# Side-chain swaps in a minibinder against quinolinate synthase

Quinolinate synthase is an enzyme of NAD biosynthesis. The site considered here combines helical and loop residues, with nonpolar patches lying among charged side chains.

Target sequence: MTIQEKIQKLKKEKNAIILAHNYQLPEVQDIADFVGDSLELARISAQVKEEVIIFCGVHFMAETASILAPDKKVILPDLFAGCPLANTITPREVKELKEKYPNYAVVAYVNTSAEVKAESDYICTSANATFIVEKIPEEKVIFIPDRNLGYYVSKHTKKEIIIWNGFCPTHQRILPQDIIALKEKYKDAKVVVHPECRKEVLDLADKIASTSGIIKFVKEDNGKRYIIGTEVGLLHRLRKENPEKEFYLASPLAICPNMKKITLDKILTSLENLEPEVKVEESTREKAIKPIERMLSL

Starting 80-residue binder: MPFKFSYALFAVRKRFSDEELEKLYLYLVDVEDDFLEEYPPPGVTKEQIKKFLDVFEEYVEETGDEEDAEILEELREVFR

Co-folded model of the target and the binder:
Amino acid sequence: MTIQEKIQKLKKEKNAIILAHNYQLPEVQDIADFVGDSLELARISAQVKEEVIIFCGVHFMAETASILAPDKKVILPDLFAGCPLANTITPREVKELKEKYPNYAVVAYVNTSAEVKAESDYICTSANATFIVEKIPEEKVIFIPDRNLGYYVSKHTKKEIIIWNGFCPTHQRILPQDIIALKEKYKDAKVVVHPECRKEVLDLADKIASTSGIIKFVKEDNGKRYIIGTEVGLLHRLRKENPEKEFYLASPLAICPNMKKITLDKILTSLENLEPEVKVEESTREKAIKPIERMLSL
Amino acid sequence: MPFKFSYALFAVRKRFSDEELEKLYLYLVDVEDDFLEEYPPPGVTKEQIKKFLDVFEEYVEETGDEEDAEILEELREVFR
């Protein structure tokens, strides 16, 4: 019996669902019941019928699933699968920002801890950040924690935006010269990048979008060649869904080690033991669920 | 829990220029991930690491936070 067959058997026996982020290992994506971006996985987590969620992603995503599905066991197969971007701001710093700028709304990117979300007024993902900022009534915004997504949003609104200085190391390793070199080699290639990329990379893009937006753009576009400015895991899905198209990773260094910590062996062990669980302290959950549910209702 | 070294750096970020902060952040993430960096990596000096450790130690002494003290002890172990 293959490891995949063992996982499928235990999934049914334990009444579990497997959710995976687009950056997970190819074999993890292939065993998952759903593969998606942060927004898609949050929506699914809110509606899960199964008793157990095996969350193949990083810690803040599992926290969001636990907040939205408090009656479910949310398992992150490696508790040390984290996000350094999420750690660039603390709940104390959010409180300090609110004291310094009492007339500003705090819009927190989903790449934040549950405690930071609990202190925030609104939550967004890369898929809806501009929409959320435009939709809310406030004209003055503090955008946390990603400076590059914040820059991107600032270009699409007239609202006043103060931007935190955090960034994703994985997307920061994608350099404009990497893209320029690939464009010279593949002159007809379209440059498609995630908004967590540095602004110089965003300026070279033909399309800037969330991972779901990149998937949609590539599927609908008539081109044959694409330079992909995001984490390597997305290439698996792009190639699987578009076998006739060519995809070139913008940088060989665009690998998030945290997204690779979850393996089939860890998923199997987690199904066997129903551990390790991610839970959010109830007072934090009560505060954080409000802006999360608001985001999902839009 | 995850990436407590980058947390520690950002707790004291006002003690660093943006350039220093970016270099130390990338370095500390690579150390915590065991991601292909030799110590010290290009662009981060032993003096910058020492400054970070000294500054975070001062922060821990001022706040008295037990969790921050544990992070400091781990940082000392990694860099000594």

All structures and changes in binding were computed, not measured. Each candidate was compared with the parent sequence, the best design at that point. The starting binder could not be placed reliably on the target.

## E22L

Predicted affinity for the E22L variant went down. The swap removed a negative charge from the binder's second helix, but neither version had a dependable pose to explain the loss.

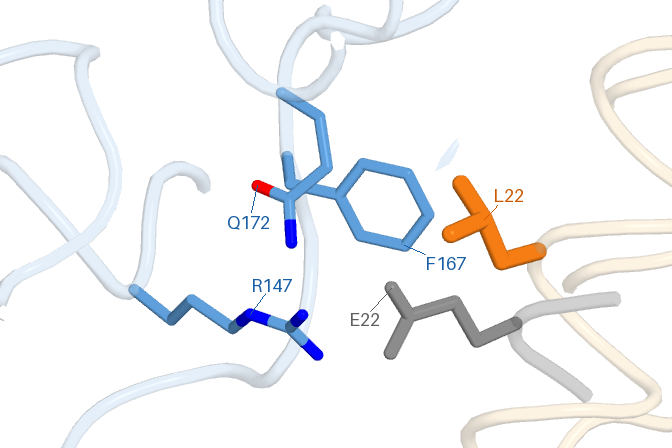
E22L near target Arg147, Phe167 and Gln172, with the old side chain gray, the new one orange and target residues blue. These views use one predicted model apiece and draw its polar contacts as dashes; the discussion ignores those that don't recur across predictions.

## L21Q and Y25W

Together, L21Q and Y25W probably weakened binding. They gave the second helix a polar amide and a larger ring. Placement remained uncertain, and neither swap could be singled out.

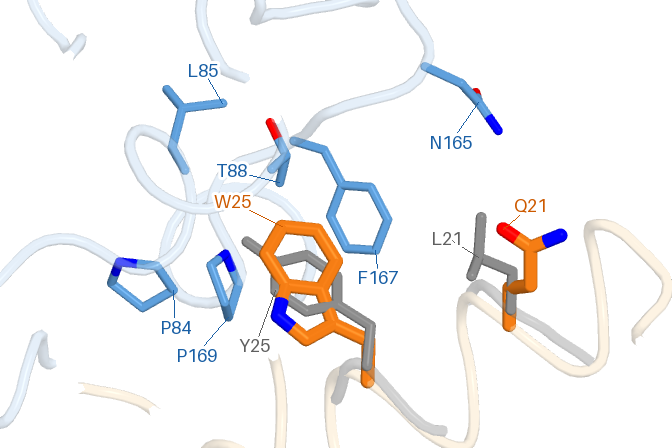
L21Q and Y25W near target Pro84, Thr88, Phe167 and Pro169.

## F3L and E22Q

With F3L and E22Q, computed binding strength seemed lower than the parent's. The binder lost an aromatic ring from its N-terminal loop and a charge from its second helix, again without trustworthy contacts.

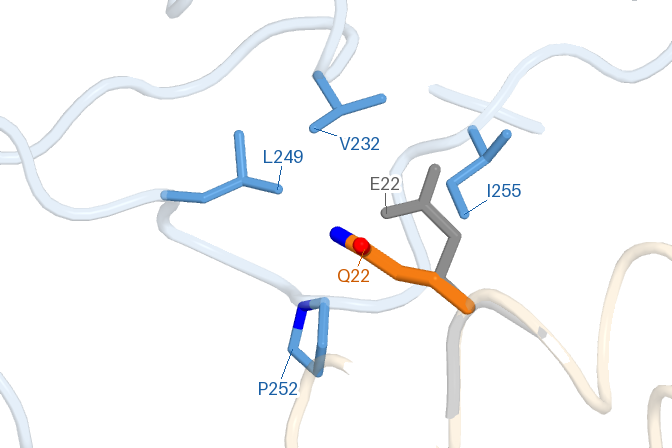
E22Q near target Val232, Leu249, Pro252 and Ile255, with the old binder superimposed on the new pose.

## M1K and P2A

When M1K and P2A were modeled, the complex was destabilized. The N-terminus gained a charge and lost proline's rigidity, but an unresolved binding mode left the cause unknown.

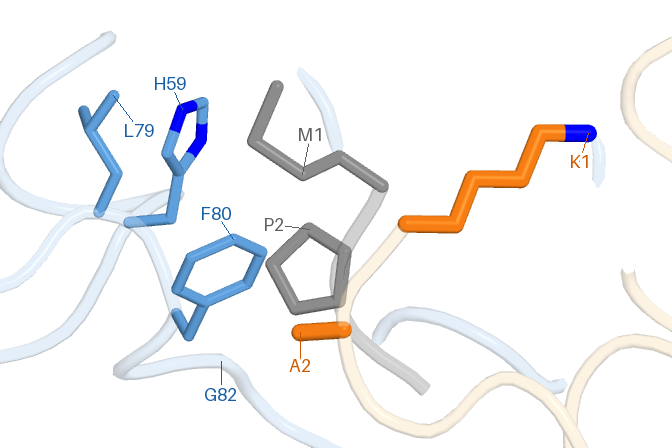
M1K and P2A near target His59, Leu79, Phe80 and Gly82.

## Y25F and D33N

With Y25F and D33N, binding was expected to increase, and this candidate became the parent sequence. A credible pose emerged, in which the second helix set Phe25 against target Pro84, Thr88, Phe167 and Pro169, and Asn33 against target Pro257. Shedding a hydroxyl and a charge may have suited these largely nonpolar surfaces, although the swaps were not tested separately.

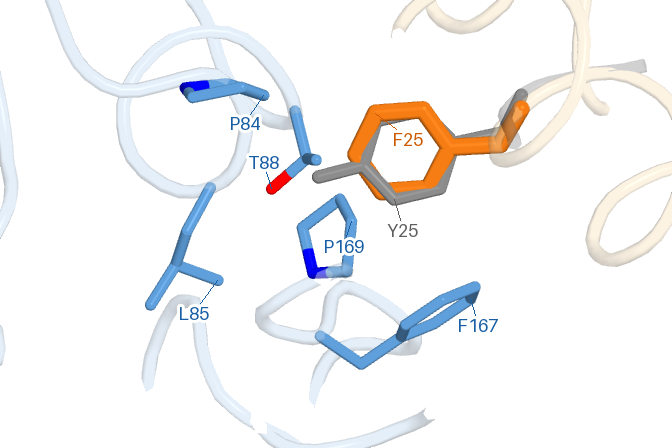
Y25F near target Pro84, Leu85, Thr88, Phe167 and Pro169.

## R15H

Under R15H, predicted affinity moved downward. Neither side chain at this first-helix position touched the target consistently, so the contacts did not explain the decline.

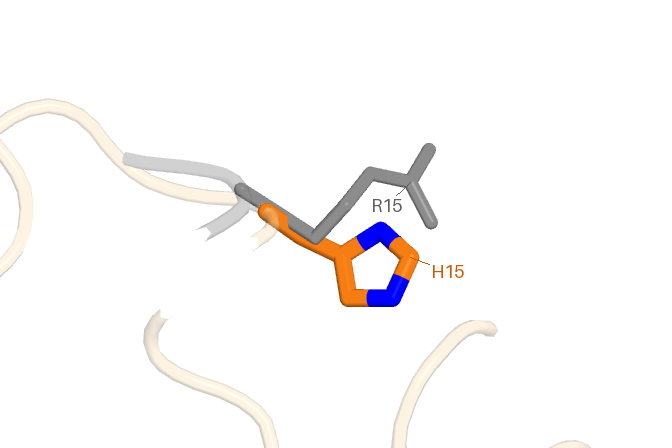
R15H, with no target residue close enough to draw.

## F25L and D30F

Predicted affinity for the F25L and D30F candidate fell sharply, and its pose became unreliable. The swaps removed both the ring resting on the target's nonpolar patch and binder Asp30's salt bridge to target Arg173. Either loss, or the new bulk at position 30, could have unseated the helix.

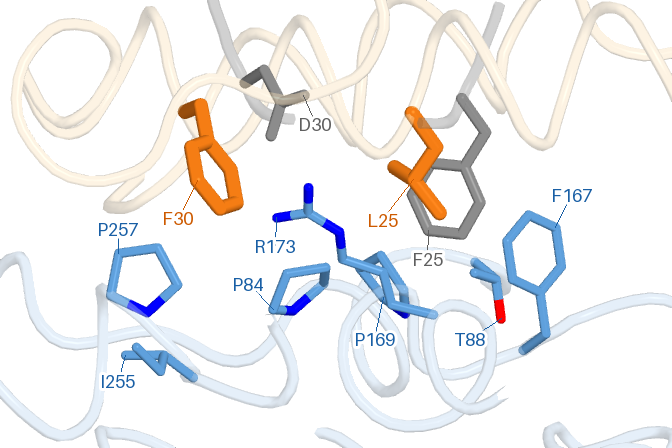
F25L and D30F near target Pro84, Phe167, Pro169 and Arg173.

## F3S

F3S left the binder gripping the target much more tightly in the model, and was carried forward. Binder Phe3 had lain against target Gly82, Cys83, Pro84, Asn87 and Asn258. Ser3 retained the Pro84 contact and a backbone hydrogen bond to Asn87, while adding a hydrogen bond to the Cys83 backbone.

Nearby, binder Pro2 reached target His59, and binder Ser6 met target Pro84 and hydrogen-bonded to Asn87. Binder Tyr7 and Glu22 lost contact with target Thr90 and Gln172, respectively. The small polar residue plausibly let the N-terminal segment settle more favorably along the target backbone.

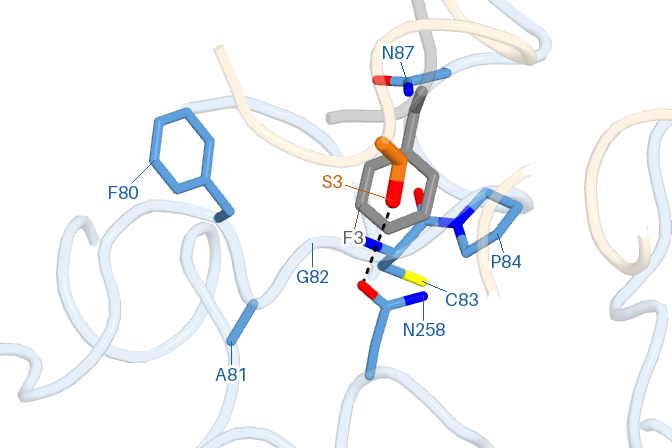
F3S near target Gly82, Cys83, Pro84, Asn87 and Asn258.

## K46R

Computed binding strength for K46R seemed level with the parent's, and the swap was not retained. It preserved the charge at a third-helix position that made no lasting contact with the target.

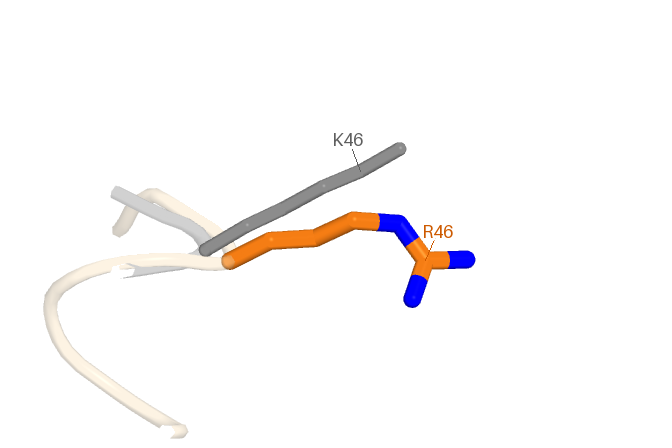
K46R, with no target residue within drawing range.

## R13Q and L26F

When R13Q and L26F were modeled, the complex was essentially unaffected, so the parent stood. In the first helix, Arg13 had touched target Trp164 and hydrogen-bonded to the Thr88 backbone, whereas Gln13 bonded to target Asn165. Binder Leu26 had rested on target Phe167 and Pro169; Phe26 kept Pro169 and reached Gln172 and Arg173. Binder Ser3 lost its bond to target Cys83 while Tyr7 gained one to target Asn87, so gains and losses may have balanced.

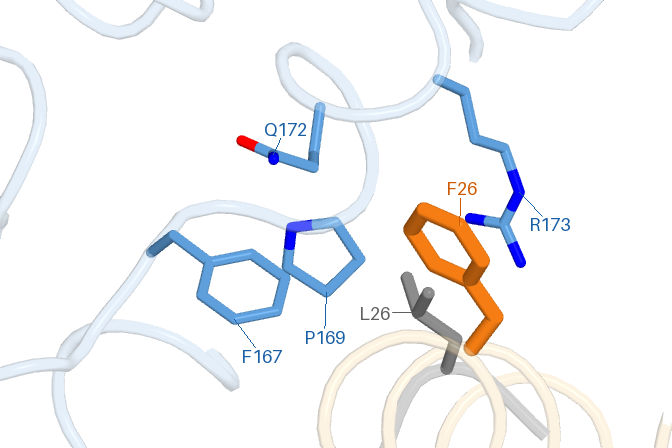
L26F near target Phe167, Pro169, Gln172 and Arg173.

## M1Y

With M1Y, binding was expected to stay level, and the parent was kept. The binder's terminal Met1 had only grazed target Phe80, while Tyr1 lay against target Thr90. Binder Ser6 and Arg13 lost hydrogen bonds, perhaps offsetting the added packing.

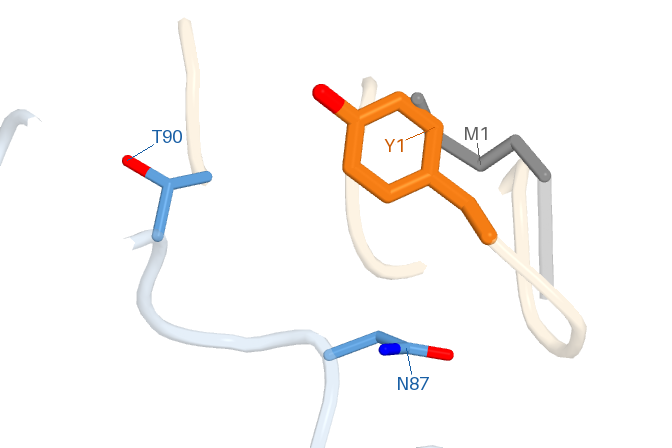
M1Y near target Asn87 and Thr90, with the old binder superimposed on the new pose.

## L26V

Under L26V, predicted affinity scarcely moved, and Leu26 stayed. The shorter valine still reached target Phe167 but no longer Pro169, suggesting that this position tolerated nonpolar side chains of different sizes.

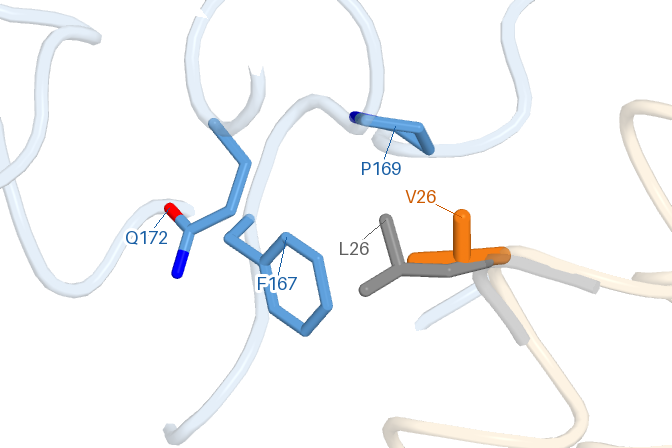
L26V near target Phe167, Pro169 and Gln172.

## F25L and D30S

Predicted affinity for the F25L and D30S candidate dropped. Binder Leu25 kept target Phe167 and Pro169 but lost Pro84 and Thr88, while Ser30 merely brushed target Arg173 in place of the salt bridge. Poorer coverage of the patch and the missing charge pair were both plausible causes, since neither swap was made alone.

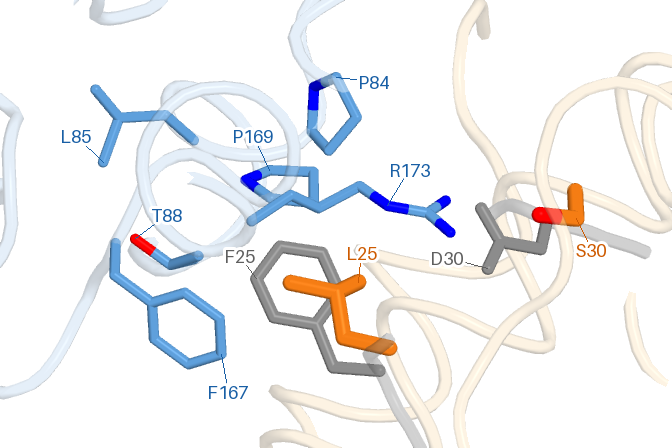
F25L and D30S near target Pro84, Thr88, Phe167, Pro169 and Arg173.

## Y7R and F35L

Y7R and F35L probably tightened binding, and both entered the parent sequence. In the first helix, Tyr7 had made only glancing contact with target Asn87. Arg7 formed a backbone-to-backbone hydrogen bond with it and leaned on target Thr90, despite lying near the like-charged Arg92. In a binder loop, Leu35 kept Phe35's contact with target Pro257 but gave up Arg173 and Ile255.

Binder Phe10 also gained target Asn165 and Gly166, Ser6 switched its hydrogen bond to the target Pro84 backbone, and Arg13 lost its bond to target Thr88. Better seating of the first helix may have been responsible, but neither swap could be credited alone.

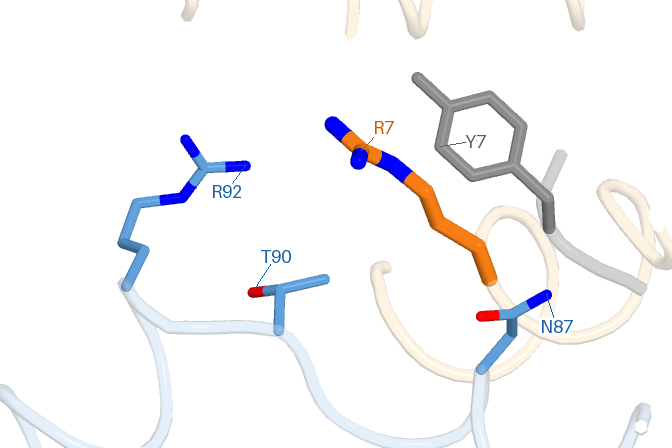
Y7R near target Asn87, Thr90 and Arg92.

## P2Q and E38D

With P2Q and E38D, computed binding strength seemed unchanged, and neither was adopted. Binder Gln2 preserved proline's contacts, added a hydrogen bond to target His59 and touched target Ala81, while Phe10 lost target Asn165. Loop position 38 stayed off the interface. The new bond may only have replaced one with water.

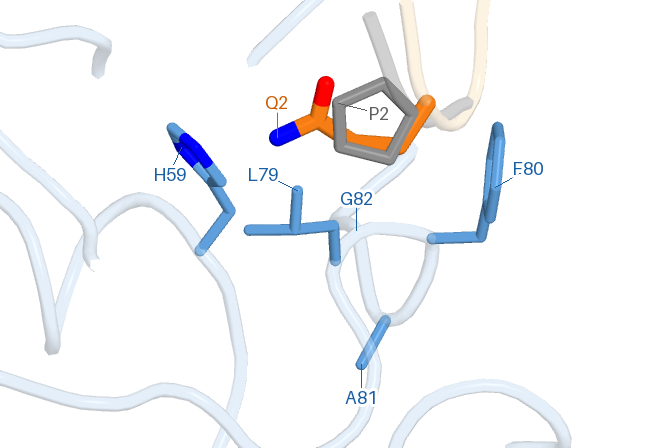
P2Q near target His59, Phe80, Ala81 and Gly82.

## P40E

When P40E was modeled, the complex was about as stable as before, so the parent remained. Neither residue at this loop position engaged the target persistently, although binder Phe10 again slipped from target Asn165.

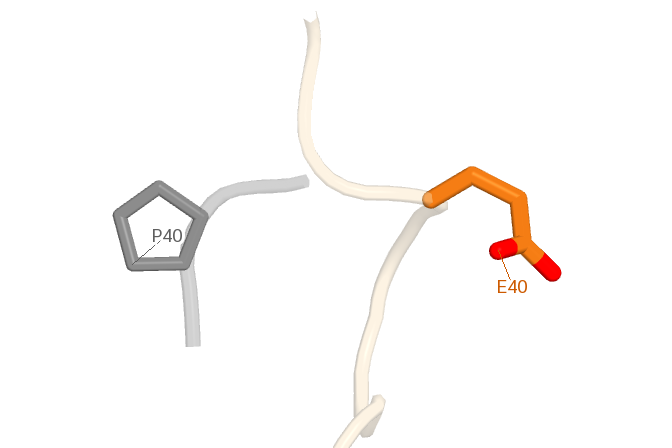
P40E, with the old binder superimposed on the new pose and no target residue near enough to draw.

## S3F and S6V

With S3F and S6V, binding was expected to hold level, and the serines were kept. Their hydrogen bonds to the target Cys83 and Pro84 backbones disappeared. Instead, binder Phe3 extended to target Asn87 and Asn258, Val6 met target Asn87 and Thr88, and Asn33 bonded to target Asn258. Packing apparently compensated, suggesting that serine's earlier advantage at position 3 depended on the surrounding sequence.

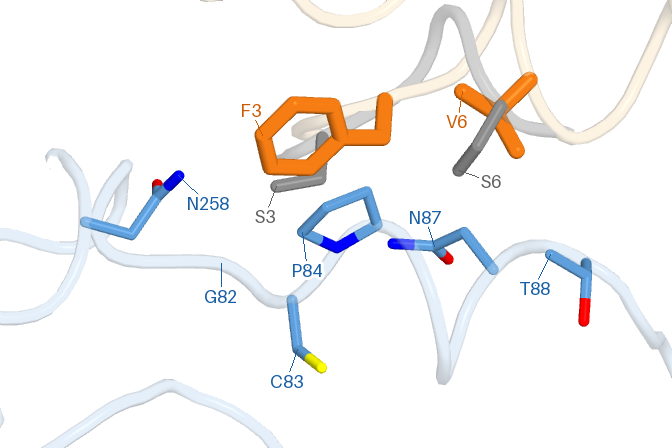
S3F and S6V near target Cys83, Pro84, Asn87, Thr88 and Asn258.

## What the predictions favored

The best design carried F3S, Y7R, Y25F, D33N and F35L. It had a confidently modeled interface and far stronger predicted binding than the starting binder.

Final sequence: MPSKFSRALFAVRKRFSDEELEKLFLYLVDVENDLLEEYPPPGVTKEQIKKFLDVFEEYVEETGDEEDAEILEELREVFR

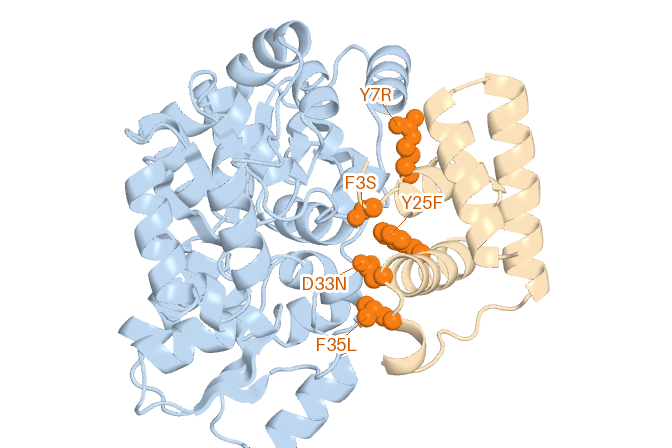
The final complex, with the target pale blue, the binder pale orange and side chains that differ from the start as orange spheres.

The predictions favored a nonpolar face on the binder's second helix, with Phe25, supported by Leu26 and Val29, covering the patch formed by target Pro84, Thr88, Phe167 and Pro169. Acidic residues flanked it, Glu22 pairing with target Arg147 and Arg198, and Asp30 with target Arg173. Further along, neutral Asn33 and nonpolar Leu35 met target Pro257.

Target residues 82–87 favored a closely fitting N-terminal segment, hydrogen-bonded through binder Ser3 and Ser6 and the backbones of Pro2 and Arg7, although Phe3 with Val6 served comparably. Binder Phe10 added packing, Arg13 paired with target Glu93, and Asp65 and Asp68 with target Arg92. Phe10, Asp65 and Asp68 were never varied.

Swaps at binder positions 1, 2, 26, 38, 40 and 46 brought no predicted gain once a pose was established. The predictions argued against histidine at position 15 and, most consistently, against giving up the Phe25 ring and the Asp30 charge together.